The target was a 4-vinyl reductase 4VR domain-containing protein from Clostridia: MAEIAKINRPKLGRQVPLEVFRMLRLVGIRGGLPMGGKSITATVGREIGKNLGCNSLEELLQLLQTYRIGIPSILERSDNHLLIALDDCLVCKGMDNIGEKVCDLEGAIIEGALTAIIGKTVRVTEIKCNCNGDEACVYEVRIY

The starting design was a 64-residue minibinder: GIPPSEDYVSLELVKLYLKASFYKKNGELGEPSERMKELYREELRKTKNLMEDEDYEELMEIVN

This is the structural model for those sequences.
């Protein structure tokens, strides 16, 4: 049953249906040849992350939620290592368990943003995913 | 509370995605081919009725 409550746009900025994004992403992957699909996703994600304009991890976490990329939490943090969980991930939201990790776009966005913030080589790998039967999408961050 | 619909995404993120998707081979930013722009325009036209007019127009400006 549809709820009477409406999406509150003024506090979260303007929003469009996720379907629009997903269809545009399919065009971007196919139209970005000669790059392969994973390479396109990694390149696009890092560029998005760089252009978020974040100056700290805390700002990045806020923007992930504001842009509706996902709802982040920090599971572990040490000098050169982070584990970040995302709920309601942009790519996998509403998808069934297909036995694969599919949220590499979000990982690339985090990688691009943290690289810009820290100024060092950062590698982000998706290690758990809702679409792979896990309870959340989880990203391992390594800083070199 | 009553959260926003799970089936929505930030317009700003979509704009960033479109701009970033102009990347070429080797990860360098470049101009999109006319072919790529037309594919985006076609997809936006198909989904026009799912968006507010202003949102549609802003996305279309990026790919015109």
């Amino acid at each position: 049953m549809a709820e009477i409550a409406k999406i509150n746009r003024p506090k979260l900025g303007r929003q469009v249906p996720l379907e629009v994004f997903r269809m545009l992403r399919l065009v971007g992957i196919r139209g970005g040849l000669p790059m392969g699909g994973k390479s396109i996703t990694a390149t696009v994600g890092r560029e998005i992350g760089k252009n978020l304009g974040c100056n700290s991890l805390e700002e990045l976490l806020q923007l992930l939620q504001t842009y509706r990329i996902g709802i982040p939490s920090i599971l572990e943090r040490s000098d050169n290592h982070l584990l970040i969980a995302l709920d309601d991930c942009l790519v996998c939201k509403g998808m069934d368990n297909i036995g694969e990790k599919v949220c590499d776009l979000e990982g690339a966005i985090i990688e691009g943003a943290l690289t810009a913030i820290i100024g060092k080589t950062v590698r982000v790998t998706e290690i758990k995913c809702n679409c792979n039967g896990d309870e959340a999408c989880v990203y391992e961050v390594r800083i070199y | 509370g009553i959260p926003p619909s799970e089936d929505y995404v930030s317009l700003e993120l979509v704009k960033l995605y479109l701009k970033a998707s102009f990347y070429k081979k080797n990860g360098e930013l470049g101009e999109p081919s006319e072919r790529m722009k037309e594919l985006y325009r076609e997809e936006l036209r198909k989904t026009k009725n799912l968006m507010e007019d202003e949102d549609y127009e802003e996305l279309m400006e990026i790919v015109n």

The site was a largely nonpolar helical surface of the target, including Val20, Phe21, Leu24, Val44, Ile48 and Tyr67, bordered by a short strand (Gln15 to Pro17) and a loop bearing Arg9 and Arg14. The binder paired a strand with the target's, laid its first two helices on the nonpolar surface and brought its third to Arg14. All structures and binding effects described here were computed, and none was measured.

Our calculations indicated that mutating the binder's leucine 16 to valine, alanine 20 to lysine and leucine 39 to threonine strongly disfavored complex formation. No reliable pose emerged. Leu16 had rested on target Ile48 and Tyr67, and Ala20 on target Val44 and Glu47, while Leu39 only grazed the site. A long lysine may not have fitted where a methyl group had sufficed.

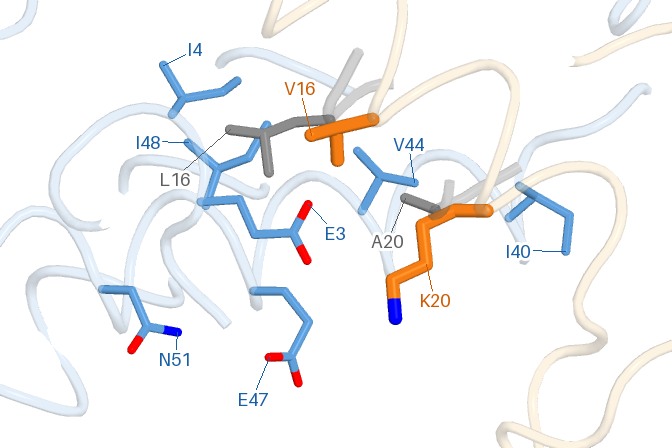
Leucine 16 to valine and alanine 20 to lysine near target Val44, Glu47 and Ile48, with old side chains gray, new ones orange and target residues blue. Only one of the repeated predictions is pictured each time, with dashes for its possible hydrogen bonds; the description keeps to bonds found in a majority of the models.

For glutamate 6 to leucine, glutamate 12 to glutamine and leucine 29 to valine, predicted affinity fell steeply. Glu12 had lain against target Tyr67, and the other two were peripheral. These modest contacts did not explain why the variant could no longer be placed with confidence.

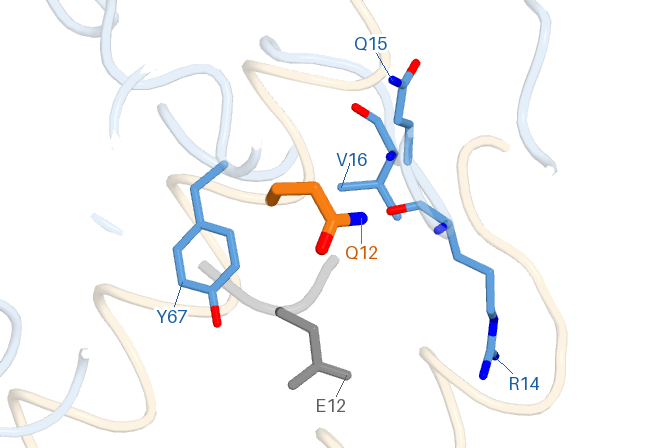
Glutamate 12 to glutamine, overlaid on the earlier pose, with target Arg14 and Tyr67.

Modelling placed valine 9 to methionine, leucine 11 to arginine and tyrosine 23 to histidine far below the working design, with no dependable pose. Val9 and Leu11 had made backbone hydrogen bonds to target Val16 and Arg14, respectively, and Tyr23 had touched target Thr43 and Glu47. Methionine may have crowded the strand pairing, or the new arginine may have repelled target Arg14.

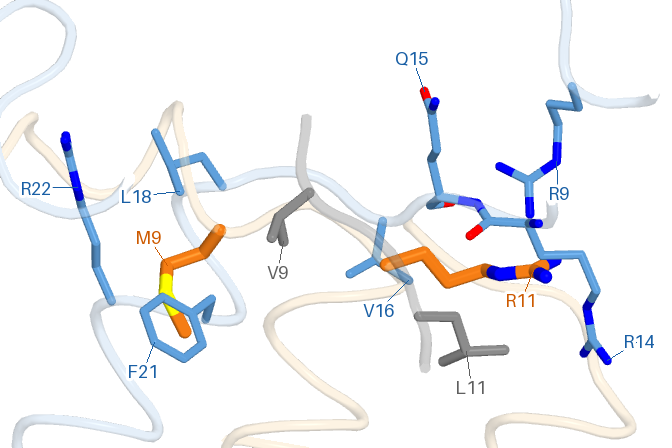
Valine 9 to methionine and leucine 11 to arginine, overlaid on the earlier pose, with target Arg14, Val16 and Leu18.

Taken together, leucine 13 to phenylalanine, leucine 16 to lysine and lysine 25 to valine appeared neutral for predicted binding. Phe13 kept leucine's contacts with target Tyr67, Ile69 and Leu90 and also reached Phe21, Ile48 and Ile109. Lys16 exchanged target Ile48 for Leu52, and Val25 brushed target Met35. Gains and losses may have cancelled, and the working design was unchanged.

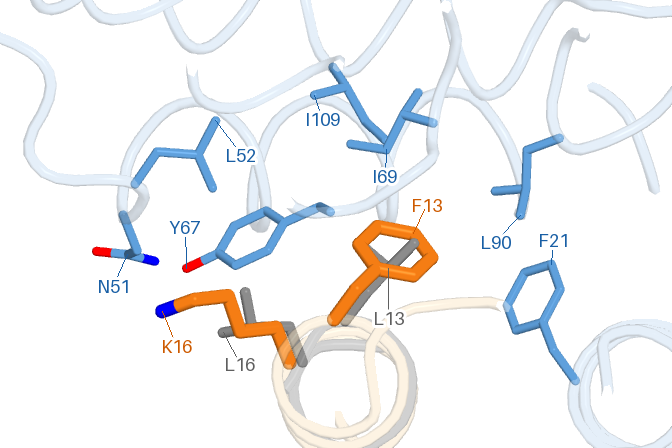
Leucine 13 to phenylalanine and leucine 16 to lysine with target Phe21, Leu52, Tyr67 and Ile69.

The calculations indicated that valine 9 to glutamate, methionine 36 to leucine and methionine 51 to valine weighed heavily against the complex, leaving its geometry uncertain. Val9 had nestled against target Leu18 and Leu90, probably a poor place for a charge. Both methionines had also made contact, Met36 with target Gly31 and Met51 with target Val16 and Val20.

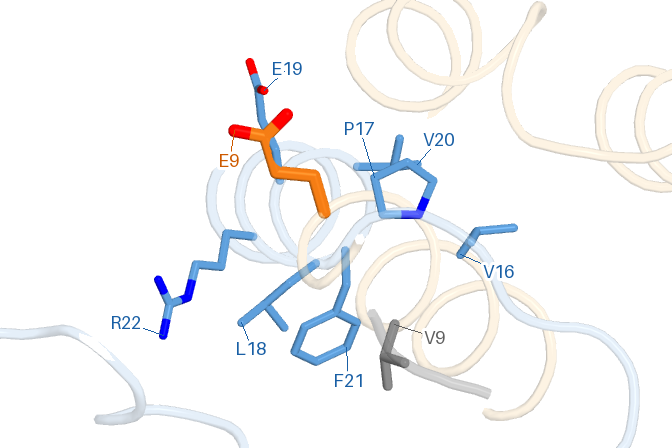
Valine 9 to glutamate, overlaid on the earlier pose, with target Val16, Leu18 and Phe21.

With tyrosine 17 to phenylalanine, threonine 47 to leucine and glutamate 52 to tyrosine, predicted affinity rose. Phe17 gave up a hydrogen bond to the backbone of target Arg25, but kept its packing and added target Leu24. Leu47 covered target Val20, Met23 and Leu24, where threonine had only skimmed Val20. Tyr52 met target Arg9, whereas glutamate had lacked a steady partner. Fuller nonpolar burial plausibly helped, though no single mutation could be credited. This variant became the working design.

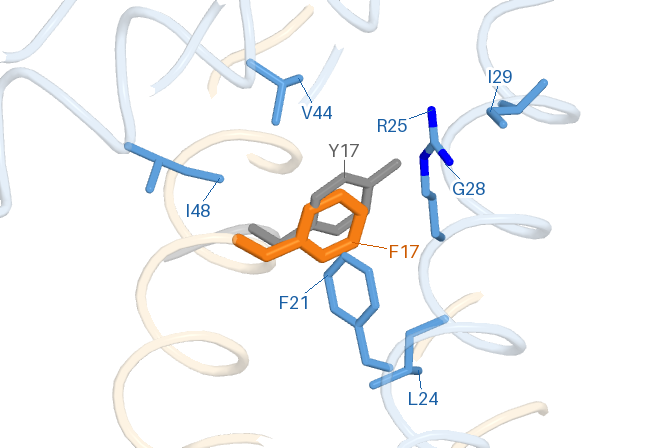
Tyrosine 17 to phenylalanine among target Phe21, Leu24, Arg25, Val44 and Ile48.

Modelling put leucine 11 to valine, glutamate 12 to arginine and tyrosine 52 to histidine below the working design. Val11 kept its backbone bond to target Arg14 and Arg12 gained a hydrogen bond to target Tyr67, but His52 lost target Arg9. Binder Tyr8, Val9 and Met51 also shed contacts. Those losses, or the added positive charge near a basic loop, may have outweighed the new bond.

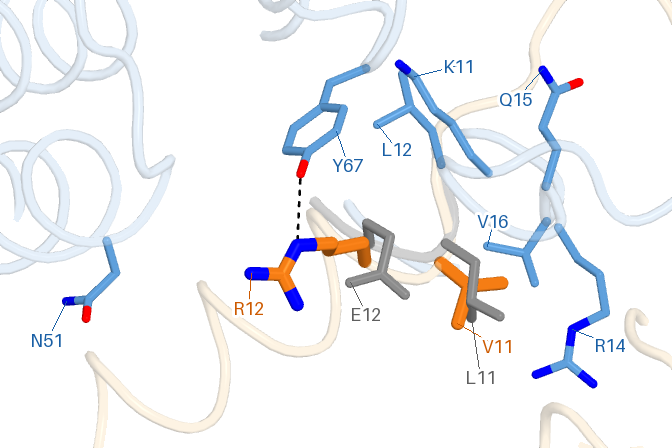
Leucine 11 to valine and glutamate 12 to arginine with target Arg14, Val16 and Tyr67.

As a set, tyrosine 8 to leucine, leucine 13 to glutamate and leucine 16 to arginine appeared to disfavor predicted binding strongly, and gave no trustworthy pose. Tyr8 had covered the target's strand, and the leucines had lain on either side of target Tyr67. Glu13 was a likely liability, since it put a carboxylate where leucine had met target Ile69 and Leu90.

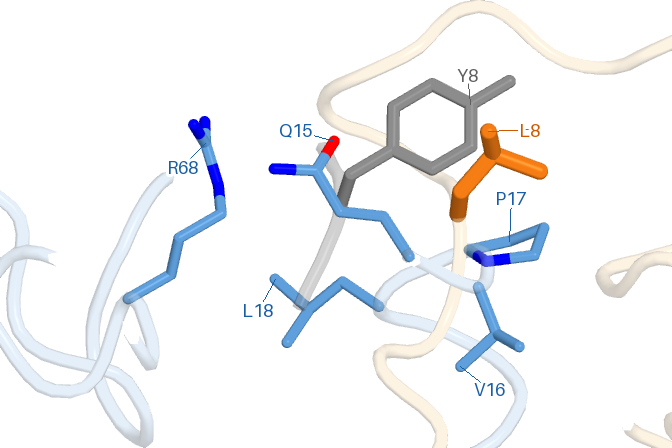
Tyrosine 8 to leucine, overlaid on the earlier pose, with target Gln15, Val16 and Pro17.

Our calculations indicated that leucine 13 to phenylalanine, alanine 20 to glycine and leucine 59 to glutamate greatly hindered complex formation, with no convincing arrangement found. Phe13 had been tolerated earlier, so suspicion fell on its companions. Glycine removed the methyl group facing target Val44 and Glu47 and may have loosened the first helix. Leu59 hardly reached the target, but might have supported the binder's fold.

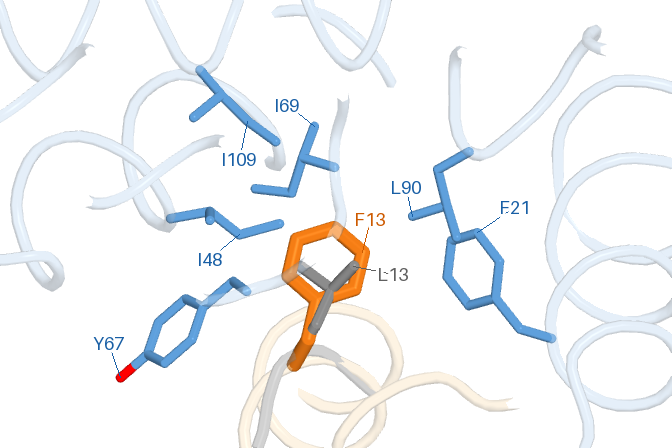
Leucine 13 to phenylalanine with target Phe21, Tyr67, Ile69 and Leu90.

For glutamate 12 to alanine, arginine 35 to glutamate and glutamate 58 to proline, predicted affinity dropped sharply and the pose became unreliable. Glu12 had touched target Leu12 and Tyr67, while Arg35 had been marginal. Proline removed Glu58's salt bridge to target Arg14 and could also have distorted the third helix.

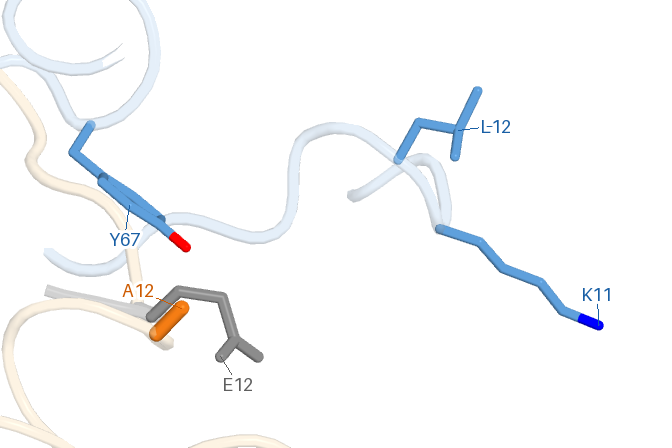
Glutamate 12 to alanine with target Lys11, Leu12 and Tyr67.

The model ranked lysine 25 to isoleucine, methionine 36 to glutamine and glutamate 58 to tyrosine below the working design. Gln36 traded packing on target Gly31 for a hydrogen bond to the backbone of Gly32. Neither Ile25 nor Tyr58 found a steady partner, and binder Tyr40 lost target Leu24. The missing salt bridge to target Arg14 was again a plausible cost.

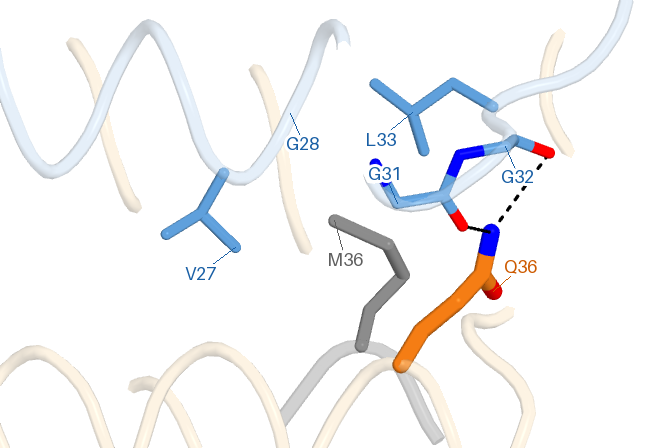
Methionine 36 to glutamine with target Gly28, Gly31 and Gly32.

In combination, tyrosine 8 to histidine, glutamate 54 to lysine and aspartate 55 to asparagine appeared highly unfavorable for predicted binding, and no pose was well supported. Glu54 had formed a salt bridge with target Arg9, and Asp55 with both Arg9 and Arg14. Reversing one charge and removing the other probably undid this attraction, while histidine offered the target's strand a smaller ring.

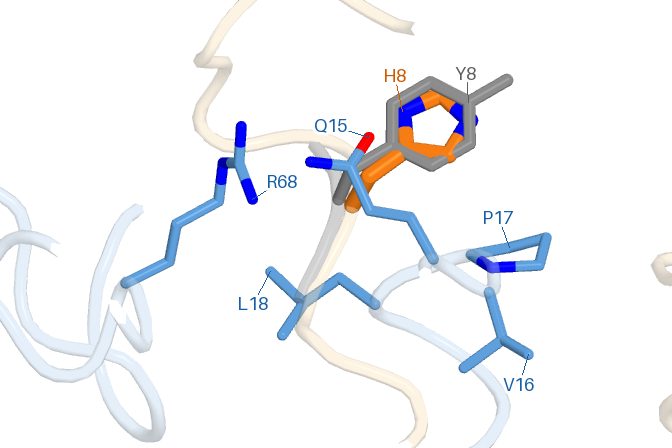
Tyrosine 8 to histidine with target Gln15, Val16 and Pro17.

The calculations indicated that phenylalanine 22 to isoleucine, lysine 25 to valine and tyrosine 40 to phenylalanine favored complex formation. Position 22 had no steady target contact before or after. Val25 settled on target Ile40, where lysine had only brushed Met35. Phe40 kept target Leu24 and Val27 and added Gly28, whose lack of a side chain lets a ring lie close. Since Val25 had also appeared in a neutral variant, its own share was unclear. All three mutations passed into the working design.

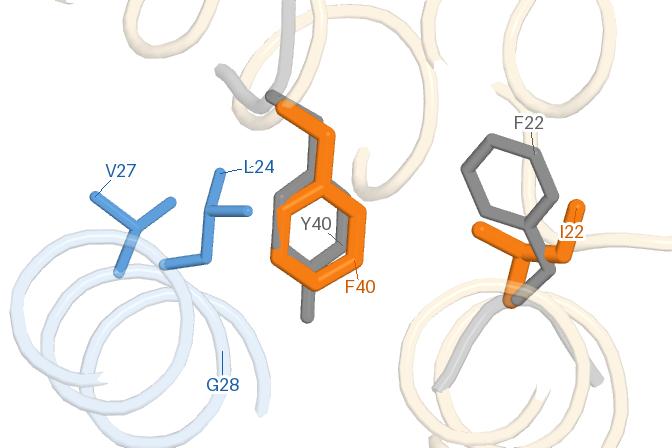
Tyrosine 40 to phenylalanine and phenylalanine 22 to isoleucine, shown with target Leu24, Val27 and Gly28.

With valine 9 to tyrosine, leucine 39 to valine and glutamate 43 to arginine, predicted affinity went far down, and the binder could not be reliably positioned. Tyrosine may have been too bulky for the space by target Leu18 and Leu90. Leu39 had been peripheral, but Glu43 had lain along target Met23, Leu24 and Val27, so its replacement could also have mattered.

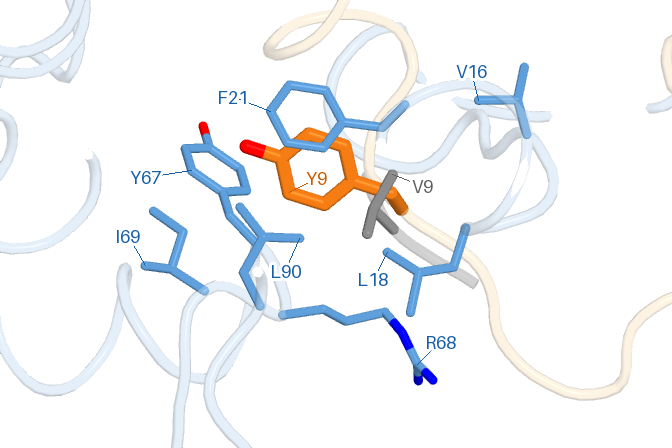
Valine 9 to tyrosine with target Val16, Leu18 and Leu90.

Modelling set isoleucine 2 to alanine, arginine 35 to leucine and phenylalanine 40 to aspartate far beneath the working design, without a credible pose. Ile2 had held no lasting contact. Leucine could not reproduce Arg35's side-chain hydrogen bonding, and the old residue had bonded to the backbone of target Gly31. Aspartate replaced the ring over target Leu24, Val27 and Gly28 with a charge that was probably costly to bury.

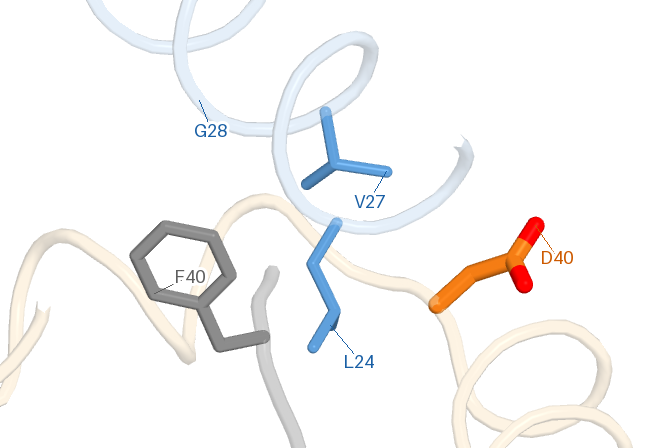
Phenylalanine 40 to aspartate, overlaid on the earlier pose, with target Leu24, Val27 and Gly28.

Together, serine 10 to aspartate, leucine 16 to arginine and glutamate 54 to isoleucine appeared to weaken predicted binding greatly. Asp10 still touched target Tyr67 but lost the backbone hydrogen bond to it. Arg16 left target Ile48 and bonded to the backbone of Asn51. Ile54 gave up a salt bridge to target Arg14, and binder Tyr52 and Asp55 both lost target Arg9. One new bond seemingly could not repay these losses.

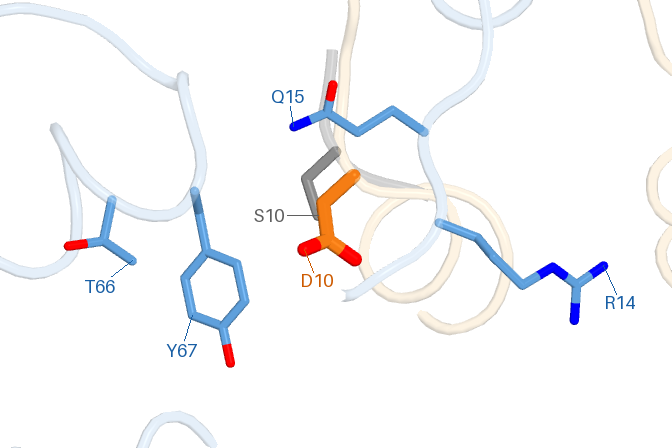
Serine 10 to aspartate with target Arg14, Thr66 and Tyr67.

The best design overall carried Phe17, Ile22, Val25, Phe40, Leu47 and Tyr52. It was predicted to bind far better than the starting design, with a confidently modelled interface.

Its sequence was: GIPPSEDYVSLELVKLFLKASIYKVNGELGEPSERMKELFREELRKLKNLMYDEDYEELMEIVN

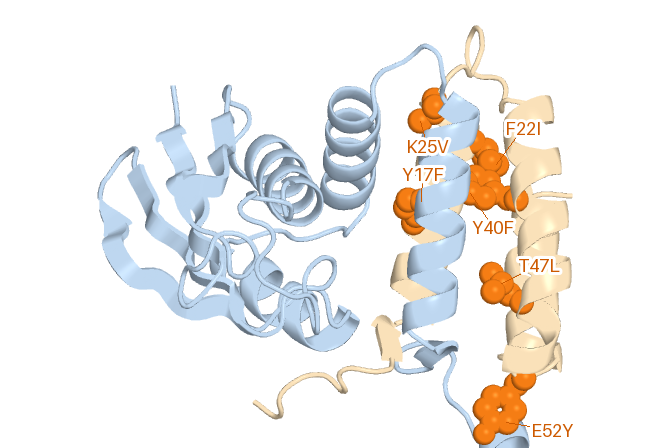
The final complex, with the target pale blue, the binder pale orange and side chains that differ from the start as orange spheres.

The predictions favored a binder whose residues 7 and 9 to 11 made backbone hydrogen bonds to the target, with tyrosine at 8, a compact valine at 9 and serine at 10. On the nonpolar surface they favored leucine at binder positions 13, 16 and 47, phenylalanine at 17 and 40, alanine at 20 and valine at 25. Facing target Arg9 and Arg14, they favored acids at binder positions 54, 55 and 58, with tyrosine at 52. Because mutations came in groups, these preferences remained inferences. The changes to avoid appeared to be charges at 13 or 40, larger or charged residues at 9, loss of the acidic cluster, and trading established packing for an isolated hydrogen bond.